Q: A tyrosine on a helix marks this site on the DUF3558 domain-containing protein from Gordonia effusa, alongside several strands and loops.

The target reads: MPSSENSQASASLMSRVNPGNDGTTYEPCDALSSEVASSLKVNIGSQEDAAAATGQTARGCRWKLTDNRRWIISQIVGNSTSLSDYKASQADLKWRTDIIANGRTVAISEVNAATCSAHVQSQRSTVSTIAQFGSPQAPPIDEICNRAIAFTKATIDKMPP

The starting minibinder reads: QTFEEMVRRYGIANDDGEDSDWVIAFVPESELDGVVERLRKRFKNVTVRKVDEGLYLVEAFKN

A model of the two together, with the target as the first chain:
């Protein structure tokens, strides 16, 4: 039985929004050591809450990269309780062939010319890693997808199956 | 609410301070209309895409 939060401030910040948001114990905001961040060229000092709005419909963090601050990587636990439900809800995106990382399926979606996402099921949640370039003149989409995939591969062992 | 406070609330990324030429944010449905309205006052190109139930990716560029 998961513990109920007893603090009024804690309970408000950790209140259940939906089953998908609470379907995994994985915390993207705790996932990066300084060593892993360095290998991904992630500026660990740039870490910010990616979804701090009241009523939390997702949770996670975002970072800028050290070599170009127009690169943004976000990792969130979304509202879908499974990867298959998530893909069905986003069926109009351009989905790439799934890859396998550490025995786990990684689904890849091209959201637009400057945004690519990689998704992993963790327990009863979908964890999405979103790589974006903050300019309409973005690098090739393959490079953007490779960044999302690399971050996913570096963190997937912390995501409970 | 200042632009910097709005960024912290919605997770919006800035390039260099308050005069960023781009904004990227994940915005819950309940706040979407207000955020989009505010961004359209500052940015020429604002796009919105639903990326999860009740959650939207909003991207804004000056050009």
């Amino acid at each position: 039985m998961p513990s109920s939060e007893n603090s009024q401030a804690s309970a408000s910040l950790m209140s259940r929004v939906n089953p998908g948001n609470d379907g995994t114990t994985y915390e993207p905001c705790d996932a990066l050591s300084s060593e892993v961040a360095s290998s991904l060229k992630v500026n660990i000092g740039s870490q910010e809450d990616a979804a701090a709005a009241t009523g939390q419909t997702a949770r996670g963090c975002r970072w800028k990269l050290t070599d170009n601050r127009r690169w943004i990587i976000s990792q969130i636990v979304g509202n879908s309780t499974s990867l298959s439900d998530y893909k069905a809800s986003q069926a109009d995106l351009k989905w790439r062939t799934d890859i396998i990382a550490n025995g786990r399926t990684v689904a890849i979606s091209e959201v637009n010319a400057a945004t690519c996402s990689a998704h992993v099921q963790s327990q009863r949640s979908t964890v999405s890693t979103i790589a974006q370039f903050g300019s309409p003149q973005a690098p090739p989409i393959d490079e953007i997808c490779n960044r999302a995939i690399a971050f996913t591969k570096a963190t997937i062992d912390k995501m409970p199956p | 609410q200042t632009f910097e406070e709005m960024v912290r609330r919605y997770g919006i990324a800035n390039d260099d301070g308050e005069d960023s030429d781009w904004v990227i944010a994940f915005v819950p449905e309940s706040e979407l209309d207000g955020v989009v309205e505010r961004l359209r006052k500052r940015f020429k190109n604002v796009t919105v895409r639903k990326v999860d139930e009740g959650l939207y990716l909003v991207e804004a560029f000056k050009n």

What kind of evidence is there?

A: Every structure and binding outcome here is a computed prediction, with no experimental measurement behind it.

Q: What does V51F do in the binder's second strand?

A: It is predicted to be beneficial. Phenylalanine keeps valine's backbone hydrogen bond to target Y86 and also reaches target I76, S128 and I130, probably covering a largely nonpolar patch that valine is too short for. This becomes the working design.

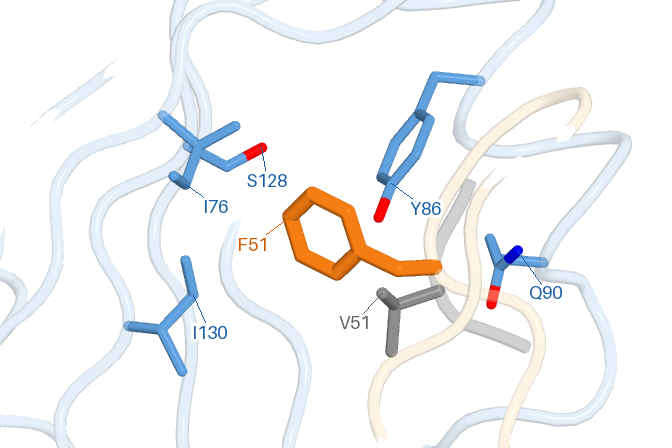
V51F near target I76, Y86 and I130, with the old side chain gray, the new one orange and target residues blue. Throughout, dashed lines are the polar contacts of just the one model drawn; the text follows the consensus of the predictions, so the two can differ.

Q: And D52K, next door?

A: Computed binding goes down sharply. Aspartate lies against target G78, N79 and Y86 and hydrogen-bonds to N79 and S80. A long, positive lysine presumably fits that polar niche poorly, though the variant has no reliable placement to inspect.

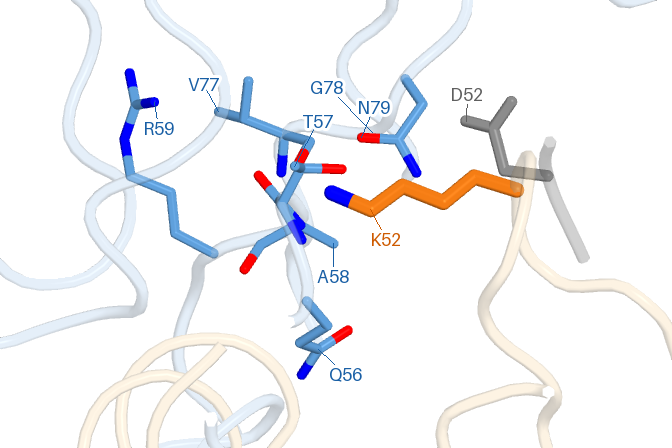
D52K, laid onto the earlier design's pose, near target G78 and N79.

Q: How about W22H with L55H?

A: The pair is predicted to be deleterious. In the first strand, H22 keeps tryptophan's contact with target G134 but loses I72. In the third, H55 gains hydrogen bonds to the backbone of target T57 and A58. Lost nonpolar contact may outweigh them, but the two effects cannot be separated.

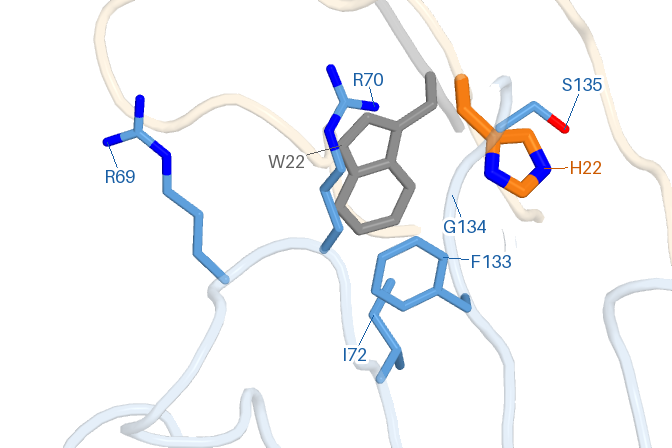
W22H near target R70, I72 and G134.

Q: What happens with R49D in the second strand?

A: Computed binding goes down. Arginine hydrogen-bonds to target Q90, forms a salt bridge with D92 and rests on L93; aspartate trades these for target V111 and N112. A negative charge near target D92 may be unwelcome.

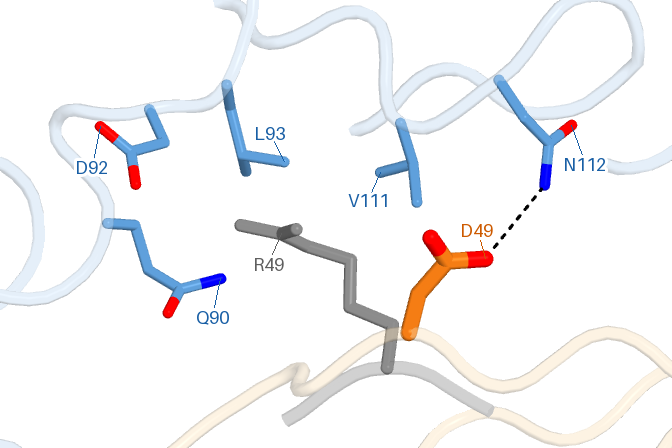
R49D near target Q90, D92, V111 and N112.

Q: What of R9Y, in the first helix?

A: It is predicted to be neutral. Arginine only grazes the target loop at A52 to T54, whereas tyrosine leans on A53 and hydrogen-bonds to T54. These additions bring no evident gain, so R9 stays.

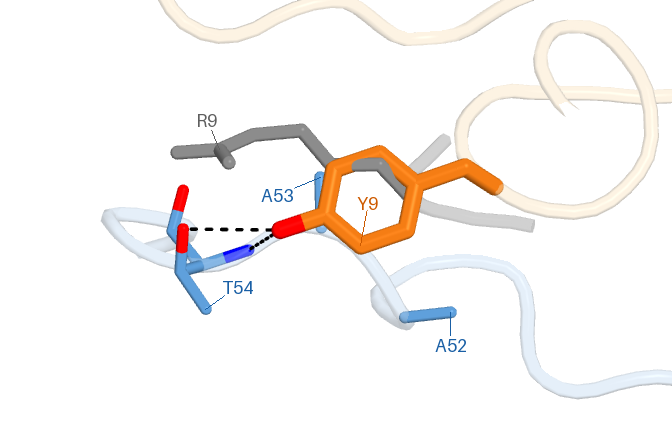
R9Y beside target A52, A53 and T54.

Q: And E59M, in the third strand?

A: Computed binding goes up. Glutamate hydrogen-bonds to target N112, T115 and Q132, while methionine merely brushes that area. The contacts do not explain the gain, although stripping water from a charged group may cost more than those bonds repay. The working design takes M59.

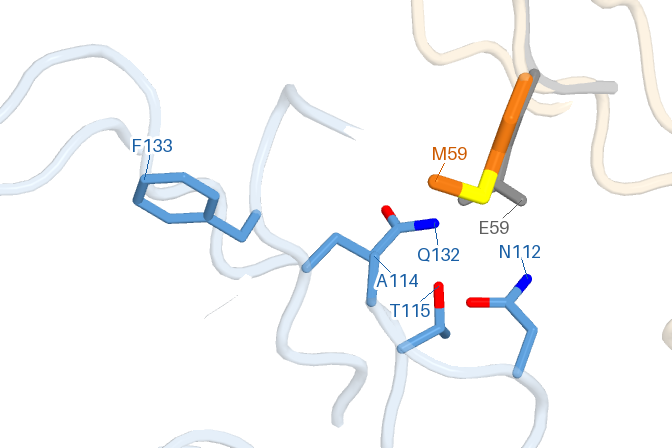
E59M near target N112, T115 and Q132.

Q: Does A13I change anything?

A: Computed binding holds steady. This loop alanine nestles against target R62 and I72. Isoleucine instead makes a backbone hydrogen bond to target K64, while binder N14 loses its own, apparently an even exchange. A13 remains.

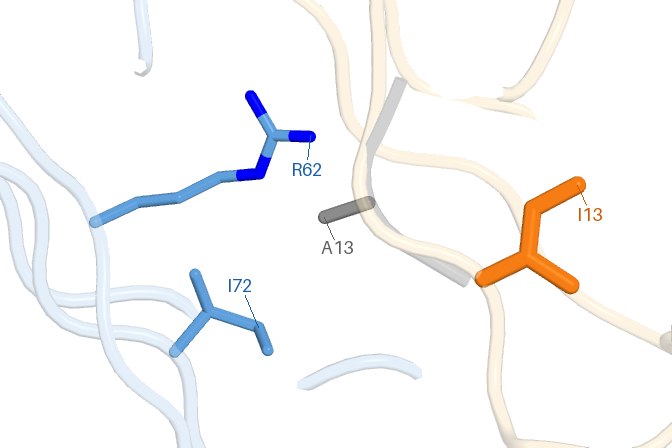
A13I beside target R62 and I72.

Q: What about A13R together with L57E?

A: They are predicted to be strongly deleterious. R13 gives up alanine's packing and only skims target K64. In the third strand, E57 gains a hydrogen bond to target Q132, but binder R49 loses target D92 and L93. Arginine near positive target R62 and K64 could be costly, as could a partly buried glutamate; neither is tested alone.

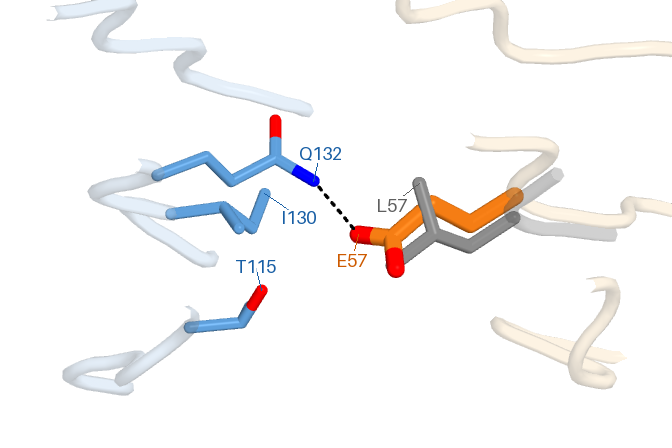
L57E near target T115, I130 and Q132.

Q: How does the loop mutation D16W fare?

A: It comes out neutral in the prediction and is not kept. Aspartate's salt bridges to target K64 and R69 vanish, and tryptophan finds no lasting partner. This suggests those bridges contribute little.

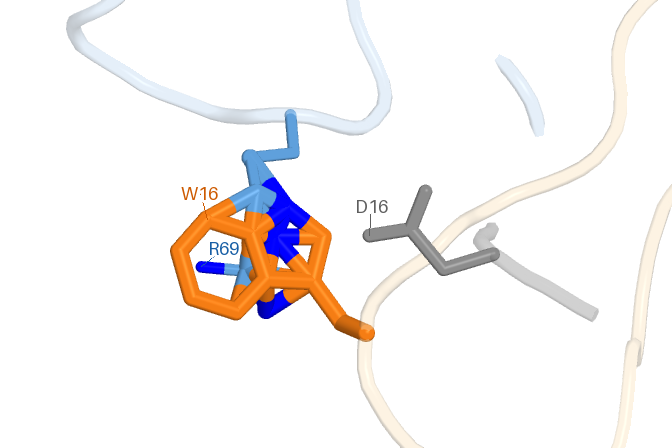
D16W near target R69, with the old binder laid onto the new pose.

Q: And K50L with F51L?

A: Computed binding is about the same. L50 loses lysine's backbone hydrogen bond to target Q90. L51 drops target S128 but retains I130 and the backbone bond to Y86, so another sizeable nonpolar residue seems acceptable. The working design keeps K50 and F51.

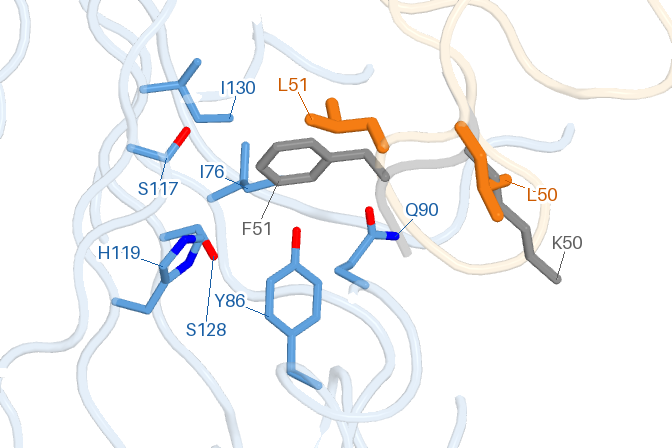
F51L and K50L near target Y86, Q90 and I130.

Q: What does F51N do?

A: Computed binding falls steeply. Asparagine loses target Y86, S128 and I130 and scarcely reaches Q90, while binder F26 comes away from target I76 and I130. A small polar group probably cannot hold this hydrophobic cluster together.

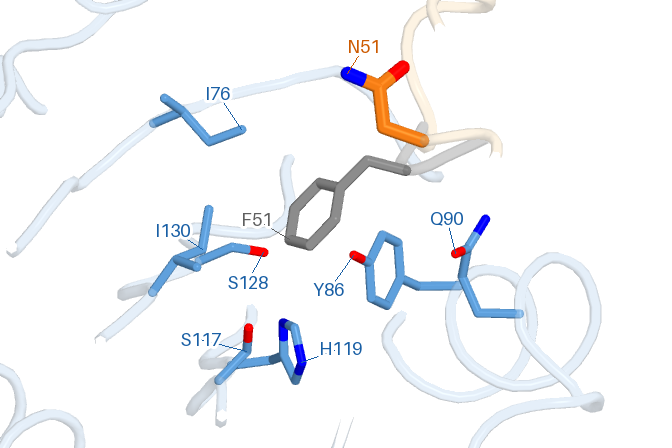
F51N near target I76, Y86 and I130.

Q: And F61L, in the third strand?

A: The mutation is predicted to be deleterious. Phenylalanine spans target G134, S135 and P136, but leucine misses G134. A flat ring likely suits the backbone that glycine leaves exposed.

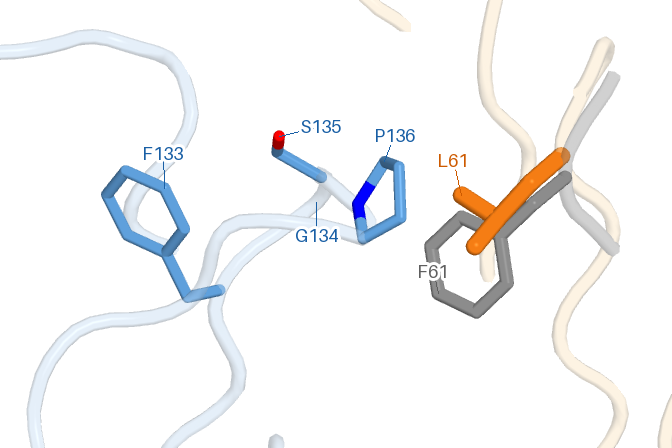
F61L beside target G134, S135 and P136.

Q: What about R49N with L57N?

A: Together they are predicted to be beneficial, and both enter the working design. N49 exchanges target Q90, D92 and L93 for V111, and N57 hydrogen-bonds to target Q132, which leucine hardly meets. Binder F51 gains a backbone bond to target Q90. The credit cannot be divided, but arginine's salt bridge looks dispensable, hinting that R49D suffers from its charge.

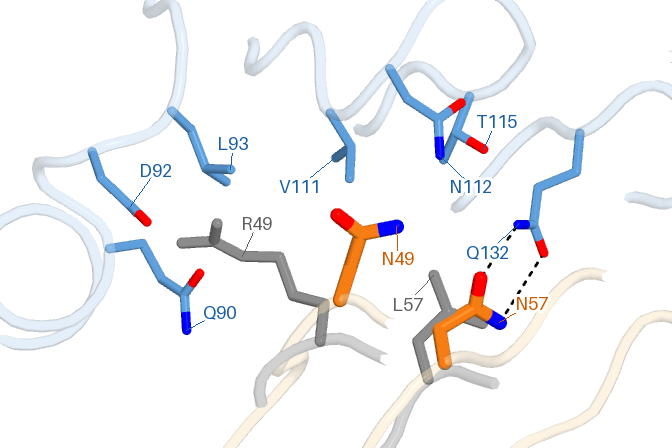
R49N and L57N near target D92, V111 and Q132.

Q: How does Y10R turn out, in the first helix?

A: It is predicted to be neutral and is left behind. Tyrosine rests on target A53, while arginine just grazes target D49. That ring contact seems to carry little weight.

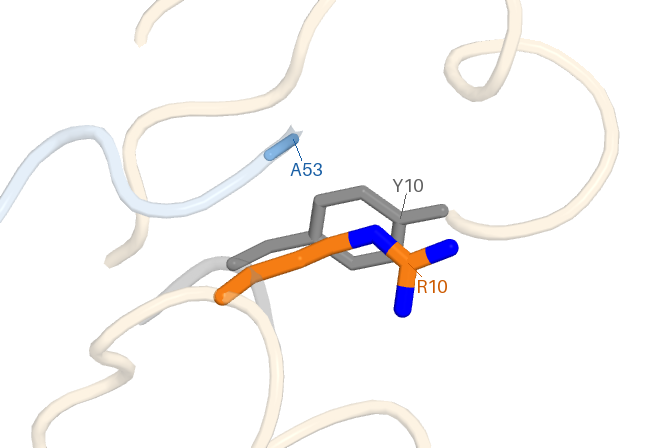
Y10R beside target A53.

Q: And E31K, in the second helix?

A: Computed binding barely moves, so E31 stays. Neither side chain touches the target consistently, which probably explains why reversing the charge is tolerated.

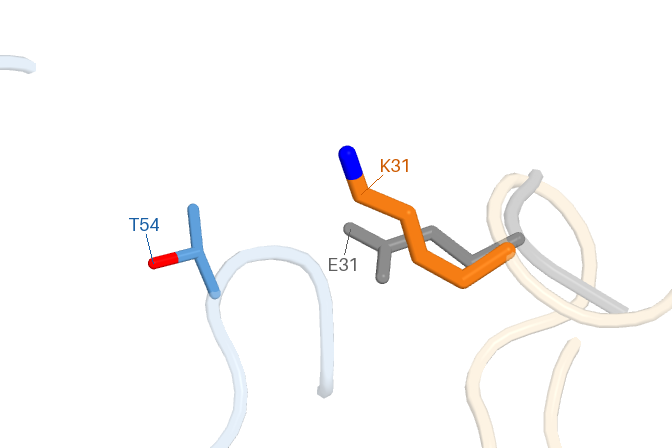
E31K with target T54.

Q: What comes of W22F with L55N?

A: Computed binding goes up, and the working design adopts both. F22 keeps target R70 and G134 but loses I72. Where leucine simply touches target Q56, N55 hydrogen-bonds to Q56, T57 and N79. Binder F26 gains target A51, A58 and a backbone bond to Q56, while binder N57 loses its bond to Q132. A closer fit to the target's Q56 loop may explain the gain. Losing I72 is therefore unlikely to account by itself for the histidine pair's decline.

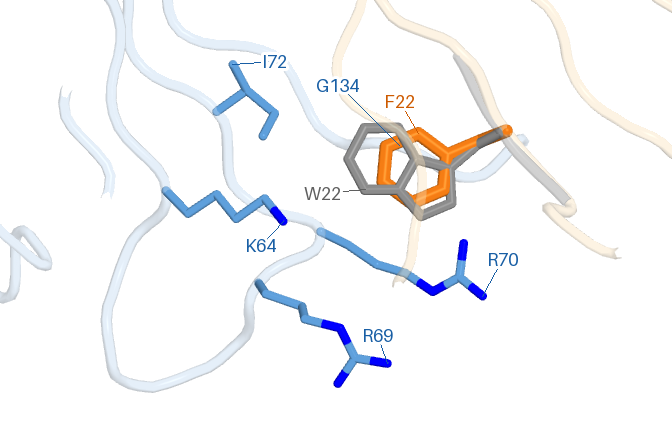
W22F near target R70, I72 and G134.

Q: And F26G, in the first strand?

A: It is predicted to be severely deleterious. Phenylalanine fills the space among target A51, A58 and I76, and with glycine the model cannot settle on a docking position. Removing the ring likely leaves a cavity and may also loosen the strand.

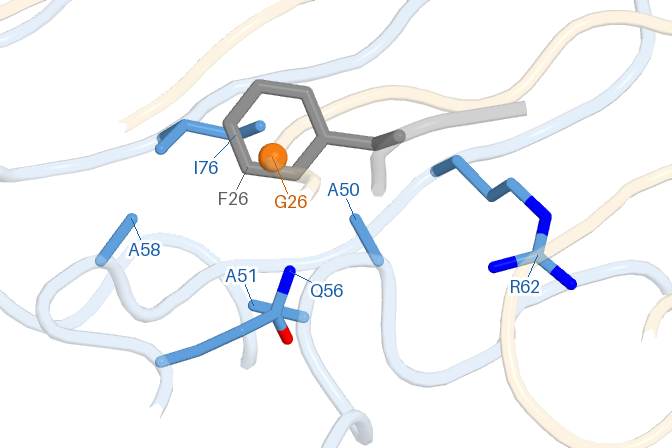
F26G near target A51, Q56, A58 and I76.

Q: Which design is best overall, and what does this target want?

A: The best combines W22F, R49N, V51F, L55N, L57N and E59M. Its computed binding is far above the start's, and its interface is modelled with confidence.

Its sequence is: QTFEEMVRRYGIANDDGEDSDFVIAFVPESELDGVVERLRKRFKNVTVNKFDEGNYNVMAFKN

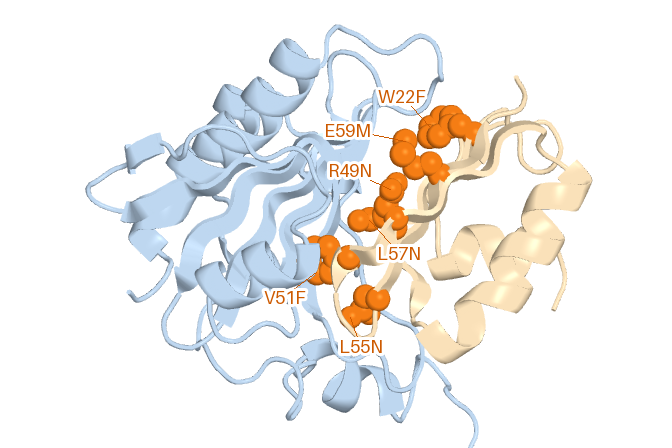
The whole final complex, with the target pale blue, the binder pale orange and side chains that differ from the start as orange spheres.

The predictions favor large nonpolar side chains at binder positions 26 and 51, around target I76 and I130, and an aromatic ring at 61 against target G134 to P136. They favor keeping binder D52 beside target N79, and methionine over glutamate at 59. Asparagines at 49, 55 and 57 and phenylalanine at 22 suit the surrounding surface, though their support comes from paired mutations. The substitutions tried at binder positions 9, 10, 16 and 31 make little difference.

The predictions argue against glycine at binder position 26, asparagine at 51, lysine at 52, aspartate at 49 and leucine at 61, and against pairing R13 with E57 or H22 with H55. Extra hydrogen bonds alone are no guarantee of stronger predicted binding.